# Editing an antibody Fv against a putative restriction endonuclease

The target was a putative restriction endonuclease from Methylobacter tundripaludum.

Target sequence: MRAVSIGLKVKIKRGNDVRFYYPDVQVACEEEADRYYNEHPCLIVEVLSDSTQRIDRTEKLMAYQTIECLQEYVLLSQDSPYLEVYRRRTAWQRESFSEKQSVTLESIDLTLAVEALYS

Starting Fv, numbered sequentially along each chain: VH: EVQLQQSGAELVRPGALVKLSCKASGFSSLLSLVHWVKQRPEQGLEWIGRIFLLFSEIIYDPKFQGKASITADTSSNTAYLQLSSLTSEDTAVYYCARGSLGKYNYAMDYWGQGTSVTVSS VL: DIQMTQSPASLSVSVGETVTITCRASENIDNELAWYQQKQGKSPQLLVYAASNLADGVPSRFSGSGSGTQYSLKINSLQSEDFGNYYCQHYFFLLPYTFGGGTKLEIK

A model of the two together, with the target as the first chain:
Amino acid sequence: MRAVSIGLKVKIKRGNDVRFYYPDVQVACEEEADRYYNEHPCLIVEVLSDSTQRIDRTEKLMAYQTIECLQEYVLLSQDSPYLEVYRRRTAWQRESFSEKQSVTLESIDLTLAVEALYS
Amino acid sequence: EVQLQQSGAELVRPGALVKLSCKASGFSSLLSLVHWVKQRPEQGLEWIGRIFLLFSEIIYDPKFQGKASITADTSSNTAYLQLSSLTSEDTAVYYCARGSLGKYNYAMDYWGQGTSVTVSS
Amino acid sequence: DIQMTQSPASLSVSVGETVTITCRASENIDNELAWYQQKQGKSPQLLVYAASNLADGVPSRFSGSGSGTQYSLKINSLQSEDFGNYYCQHYFFLLPYTFGGGTKLEIK
Repeated sequence: MRAVSIGLKVKIKRGNDVRFYYPDVQVACEEEADRYYNEHPCLIVEVLSDSTQRIDRTEKLMAYQTIECLQEYVLLSQDSPYLEVYRRRTAWQRESFSEKQSVTLESIDLTLAVEALYS
Repeated sequence: EVQLQQSGAELVRPGALVKLSCKASGFSSLLSLVHWVKQRPEQGLEWIGRIFLLFSEIIYDPKFQGKASITADTSSNTAYLQLSSLTSEDTAVYYCARGSLGKYNYAMDYWGQGTSVTVSS
Repeated sequence: DIQMTQSPASLSVSVGETVTITCRASENIDNELAWYQQKQGKSPQLLVYAASNLADGVPSRFSGSGSGTQYSLKINSLQSEDFGNYYCQHYFFLLPYTFGGGTKLEIK
């Protein structure tokens, strides 16, 4: 079973540079060594807020791409049925999904109606 | 308007089992945590556990392992708390509470009205 | 498990006074702490999240502060509606959430 973490920080290390980010949801598809952070999520989900939308689409997207095991990065609108998926498979191209569509999270083999996340 | 409506008061005998419900109405999301909280008479709040609705992923306080069982029916927006092998120590008000991803940093921002459970012989 | 030690257990104060309630965690909880108010016969209500942020509709006379293992709730210029019970609570995801023991705030 995949381990789900909510509000747990993720550690990103590049050489001597270490950064921590706080995604809303992480799914680890392999075991994690530390209870205070994940290093190997296969899925990251962020809920967009007014104050973080630019960072979620720029800095975090770039930083999260360096996590070798990460397959998908999902951005959810806070208050309307809309989400974006960025996938390693597509070289992190934006895929947008709206109210009447379904989305497949390939990393965890889960298909959801977008409305179900907001209903 | 988001509301959490809990099931009615229960009067039960020792050793019995009870299943409490918590129905959300208004805005609801699979990106929610549903918590259960116990409050004995004249006592503080005790966290029992929570379920993350999207994955049905459940965490319990160790003190409630084997006592409590949390489930949810997302099609009806209802979470459940089942308490087994009831004793007088289970006499309490039980609250459900919801935390949402991306708002209030997952803190419990909506609370049900509470369900009184009385265990008496 | 993270233990939450809340003090004082009770306070008897007058309207208009300033009160501070403290909460200590047995481990660093990285500001994953909330404060709740519960009036007699009512459900708890969220006051503060992430240690220092006020929930919508909470009067500005309430404030939360702290970091690491030490946190406080301050109430300036108490009003009659502020009397009741107050609880801190950590919600650090990987550990069981725990509440502090509570503080009963009574009118003198």

Every structure and outcome here came from computational prediction of the interface, and none was measured.

## CDR-H1 and CDR-H3

Let's begin with VH F27W, which underperformed the starting design, our first template, in silico. F27 had only grazed Y118 and S119 at the target's C-terminus. With tryptophan there, the complex could not be placed reliably, so we can only guess that the larger ring disturbed the loop.

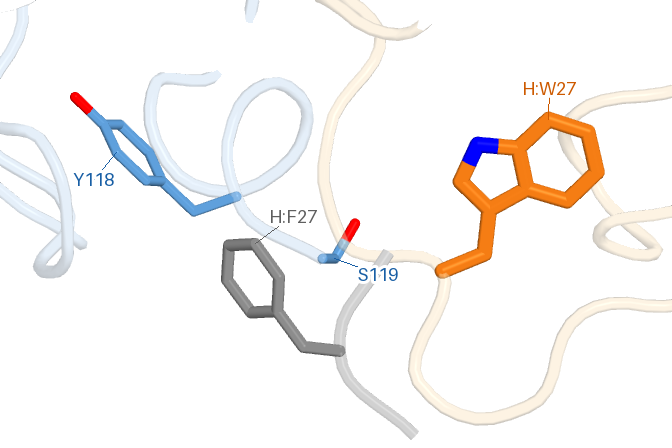
VH F27W near target Y118 and S119, with the mutant laid onto the earlier pose, the old side chain in gray, the new one in orange and target residues in blue. These views use one predicted model apiece and draw its polar contacts as dashes; a bond that most other predictions lack is treated as absent in the text.

The next mutant, VH N105R, also underperformed in silico. N105, in CDR-H3, had made no consistent contact with the target. Arginine added reach and a positive charge, but the mutant gave no dependable pose, leaving no contacts to explain the result.

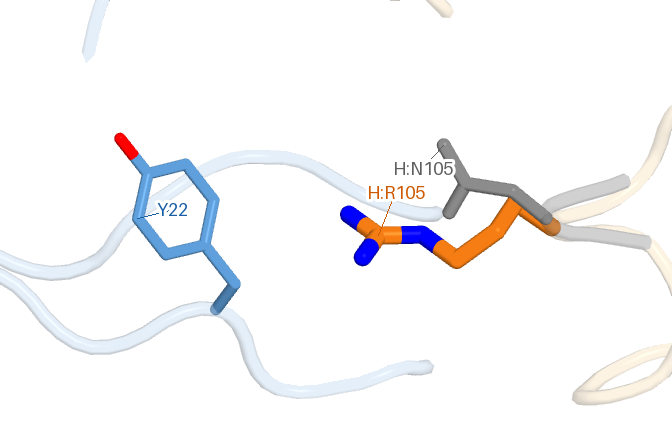
VH N105R, shown with target Y22.

Back in CDR-H1, VH L33F underperformed by a wide margin in silico. The leucine had rested against target I6. Phenylalanine is also hydrophobic, though larger and more rigid, and in this mutant the binding mode became uncertain. The template stayed as it was.

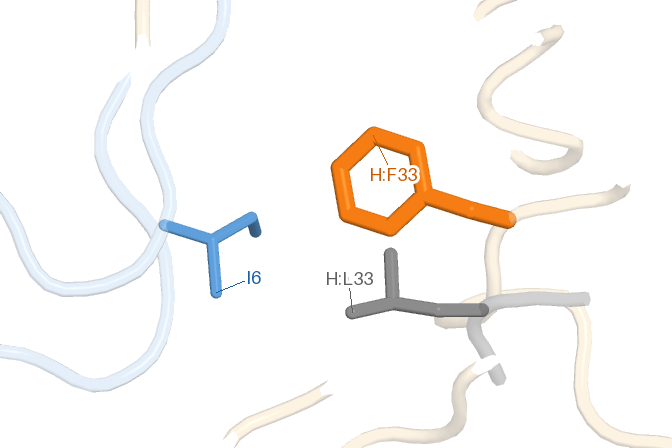
VH L33F beside target I6.

## CDR-L3 and the target's loops

Then came VH N105R together with VL F93Y, and the pair outperformed the template in silico. R105, like the asparagine before it, found no steady partner. The visible change was in CDR-L3. Where VL F93 had lain against target S5 and I6, the tyrosine lay against G7, L8 and Y36 and formed a hydrogen bond to the backbone of Y36.

The neighbors adjusted too. VL L94 traded target L8 for Y36, VL L95 let go of target R35, and VH Y106 lost target G7. Tyrosine keeps the aromatic ring and adds a hydroxyl, which could anchor it to an exposed loop backbone. Since N105R alone had underperformed, the tyrosine seemed the likelier contributor, although the edits may have worked together. Both were carried into the new template.

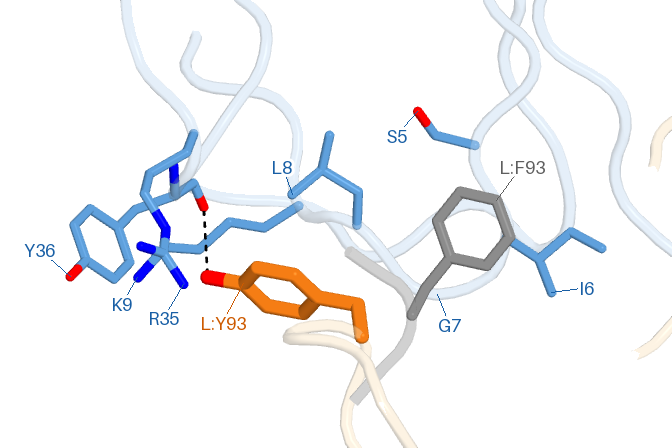
VL F93Y among target S5, I6, G7, L8, K9, R35 and Y36.

Combining VH L54I with the reversion VL Y93F gave a mutant that underperformed badly in silico. VH L54, in CDR-H2, had sat against target L112, and isoleucine moved its branch closer to the backbone. Meanwhile, phenylalanine removed the hydroxyl from the residue bonded to target Y36. No trustworthy pose emerged, and this mutant could not tell us which edit mattered more.

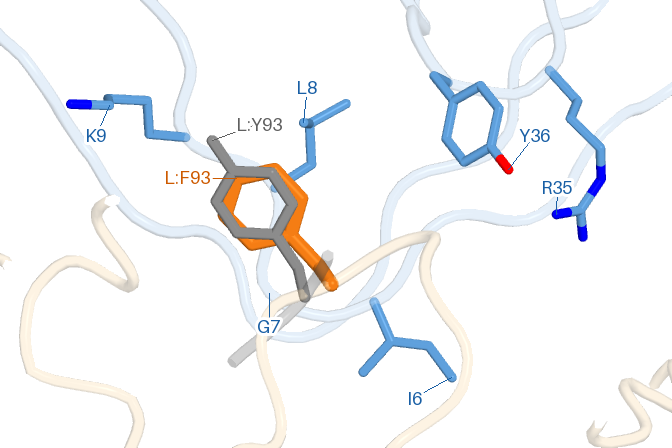
VL Y93F with target I6, G7, L8, K9, R35 and Y36.

## Around target I6

With VH R50S, we again saw severe underperformance in silico. You might have thought this CDR-H2 arginine dispensable, because it only brushed target I6. Yet the serine mutant had no convincing placement on the target. Perhaps the long side chain supported the surrounding loops, but its slight contact did not explain so large an effect.

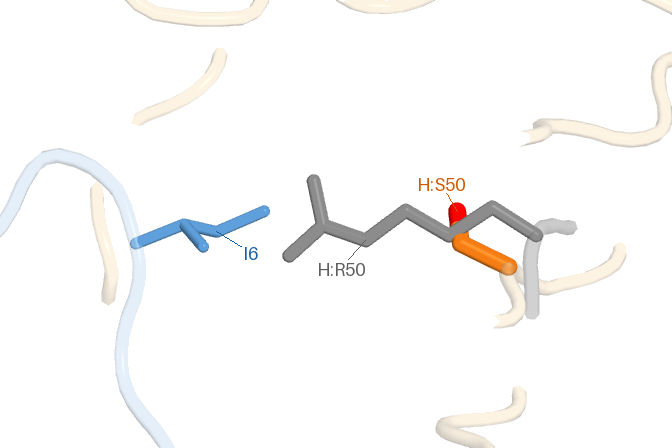
VH R50S near target I6.

VH L33F, now made on the template carrying VH R105 and VL Y93, outperformed that template in silico. The phenylalanine packed against target I6, just as leucine had, and its broad face may have covered the isoleucine more fully.

Remember that this very edit had fared much worse in the starting design. One reading is that the intervening edits settled the complex enough to accommodate the ring, though the contacts did not establish that. The lesson was that a verdict on an edit belonged to the background it was tested in. VH F33 joined the template.

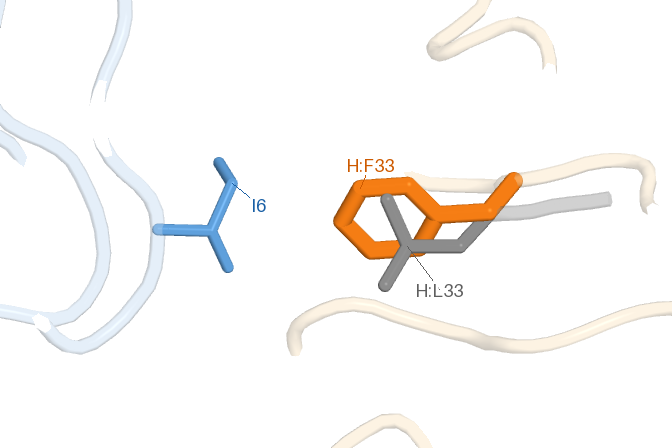
VH L33F next to target I6.

## CDR-L3, CDR-H3 and the hold on the target's C-terminus

The double edit VL L94E and VL Y97F underperformed heavily in silico. VL L94 had packed against target R35 and Y36. A glutamate might in principle have paired with that arginine, but it made no lasting contact at all. VL position 97 had no stable target contact as either tyrosine or phenylalanine.

Across the interface, VH S28 also lost its backbone hydrogen bond to target S119. Giving up the leucine's nonpolar packing was a plausible cause, though the hydroxyl removed at VL 97 could have mattered within the antibody.

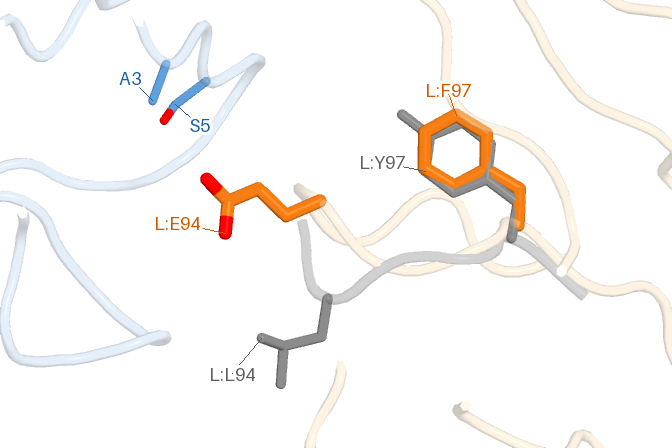
VL L94E and Y97F with target A3 and S5, the old binder laid onto the new pose.

For VH L101R, the in silico result was marked underperformance. This CDR-H3 leucine had packed against target D24, V25 and V47. Arginine kept D24 and V47 and even made a salt bridge with D24, but it lost V25.

Although VH E57 gained a hydrogen bond to the backbone of target V4, CDR-H1 loosened. VH S28 lost its bond to target S119, and VH L30 lost both its packing and its backbone hydrogen bond with target A116. The valines probably suited a compact hydrophobic partner, and the salt bridge apparently could not pay for those losses.

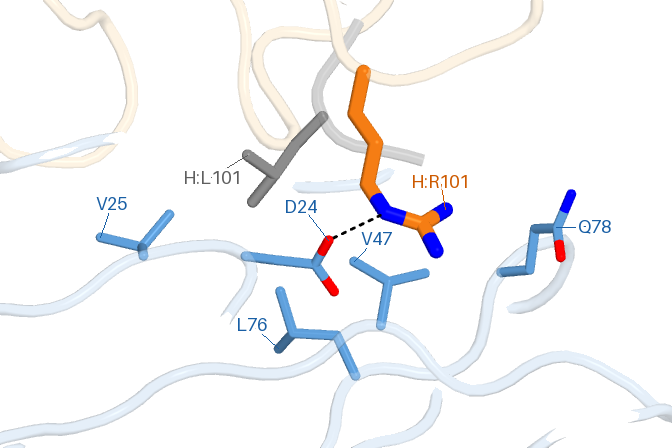
VH L101R among target D24, V25, V47, L76 and Q78.

VH S29P paired with VH L54T underperformed in silico as well. S29 had hydrogen-bonded to the backbone of target L117 and packed against Y118, while proline, which cannot donate a hydrogen bond, kept neither contact. At VH 54, the smaller, more polar threonine touched target L110 instead of L112.

The whole pose moved. VH L30 picked up target L110 and L112, and VH F33 reached target V4, but the ties from VH S28 to target S119 and from VH L30 to target A116 disappeared. Either edit could have started the shift.

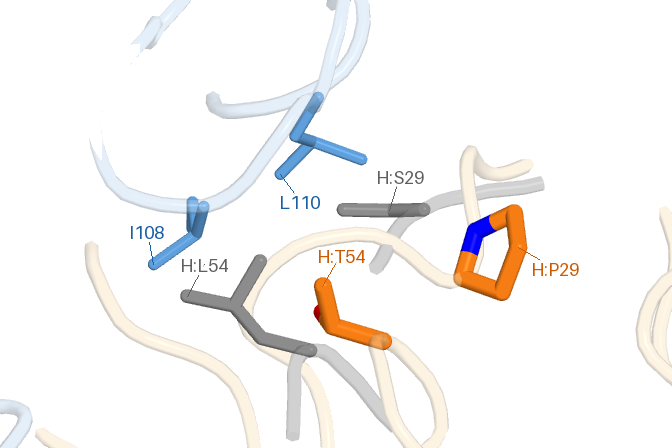
VH L54T and S29P with target I108 and L110, the old binder laid onto the new pose.

When VH L101R was accompanied by VL L95T, the mutant underperformed sharply in silico. Once more the arginine bridged to target D24, retained V47 and gave up V25. VL T95 just skimmed target R35, where the template's leucine had no regular contact.

The binder shifted, bringing VH L30 onto target L76 and Y118 and VH L31 onto target V25. Again CDR-H1 lost its hold on target A116 and S119. Arginine alone had already produced those losses, so it was the likelier cause here.

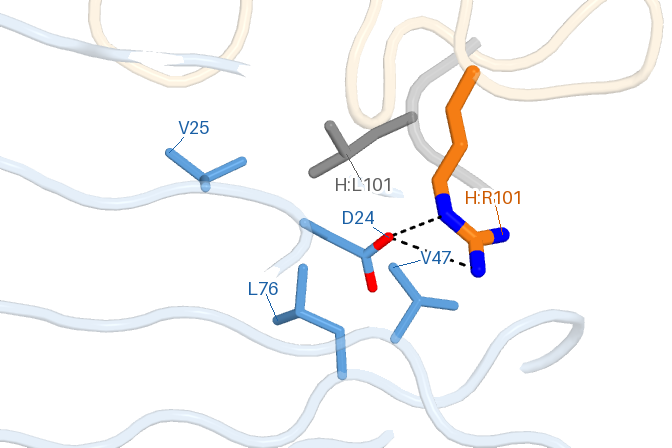
VH L101R with target D24, V25, V47 and L76.

## CDR-H2 and CDR-L3

VH L54F underperformed the template by a long way in silico. The ring kept leucine's contact with target L112 and added L110, but the neighboring VH F55 lost L110. VH L30 also lost its backbone hydrogen bond with target A116, and VH G102 lost its own with target Q78. The larger residue seems to have competed with its neighbor for the same hydrophobic patch, so shape probably mattered here as well as hydrophobicity.

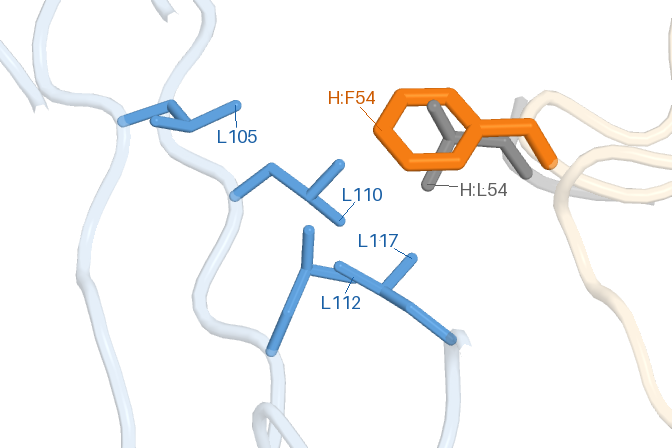
VH L54F among target L105, L110, L112 and L117.

Strong underperformance in silico also followed VH R50K with VL Y93I. Lysine preserved the charge of the arginine near target I6, but not its flat guanidinium group. Isoleucine removed both ring and hydroxyl from the tyrosine that had packed against target L8 and Y36 and bonded to the Y36 backbone. The pose was too uncertain to interpret, and the two effects could not be separated.

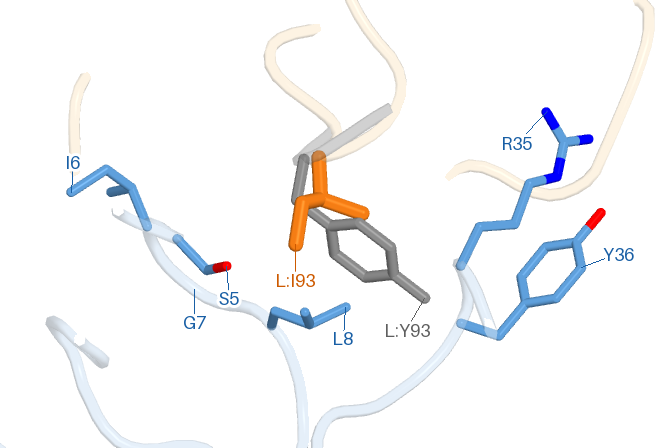
VL Y93I with target S5, I6, G7, L8, R35 and Y36, the mutant laid onto the earlier pose.

On its own, VL Y93F greatly underperformed in silico. The only difference from the template was a hydroxyl, and without it no reliable pose remained. This isolated the tyrosine's importance and suggested that its hydrogen bond to the target Y36 backbone helped to hold the complex in place.

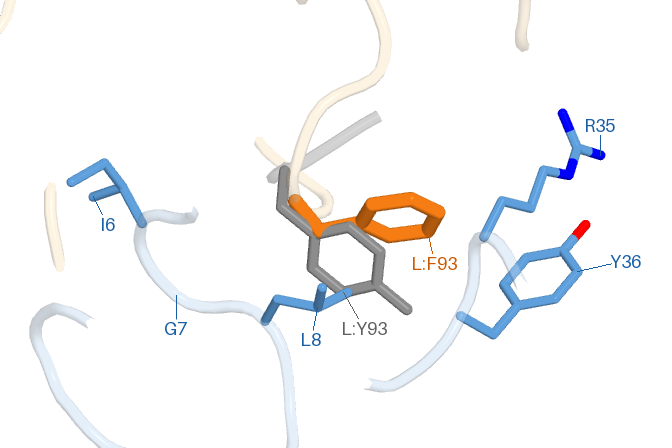
VL Y93F with target I6, G7, L8, R35 and Y36.

## The whole interface

The best design overall was the template carrying VH L33F, VH N105R and VL F93Y. It far outperformed the starting design in silico, with moderate confidence in its predicted interface.

Its sequence: VH: EVQLQQSGAELVRPGALVKLSCKASGFSSLLSFVHWVKQRPEQGLEWIGRIFLLFSEIIYDPKFQGKASITADTSSNTAYLQLSSLTSEDTAVYYCARGSLGKYRYAMDYWGQGTSVTVSS VL: DIQMTQSPASLSVSVGETVTITCRASENIDNELAWYQQKQGKSPQLLVYAASNLADGVPSRFSGSGSGTQYSLKINSLQSEDFGNYYCQHYFYLLPYTFGGGTKLEIK

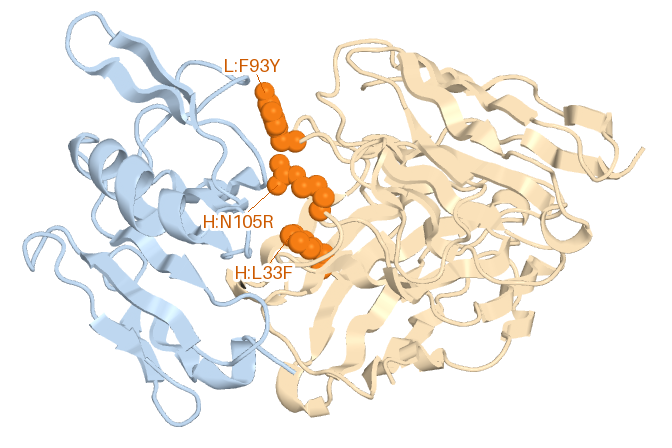
The whole final complex, with the target in pale blue, the binder in pale orange and the side chains that differ from the start as orange spheres.

So what did this target want? The predictions favored hydrophobic side chains of the right shape across its nonpolar strands. VH F33, F52 and Y106 covered target I6, while VH F55 spanned target V4, V27, I108 and L110. Leucine was preferred at VH 54, against target L112, and at VH 101, against target V25 and V47. Phenylalanine at VH 33 helped only once VH R105 and VL Y93 were present.

Polar anchors surrounded that patch. VH S28, S29 and L30 hydrogen-bonded to target S119, L117 and A116, respectively. Target D24 made a hydrogen bond with VH Y106 and, in this final model, a salt bridge with VH R105, although that arginine had not helped alone. On the other side, the predictions favored tyrosine at VL 93 for the target Y36 backbone, with VL L94 packed alongside and VL E27 paired with target R35.

They argued against removing the VL 93 hydroxyl, shrinking VH R50 to serine, enlarging VH F27 or L54, and putting arginine at VH 101. Glutamate at VL 94 and proline at VH 29 were also suspect, though tested only alongside other edits. Above all, the predictions favored keeping CDR-H1's hydrogen bonds to the target's C-terminus, since every mutant seen to break them underperformed, whatever it gained elsewhere.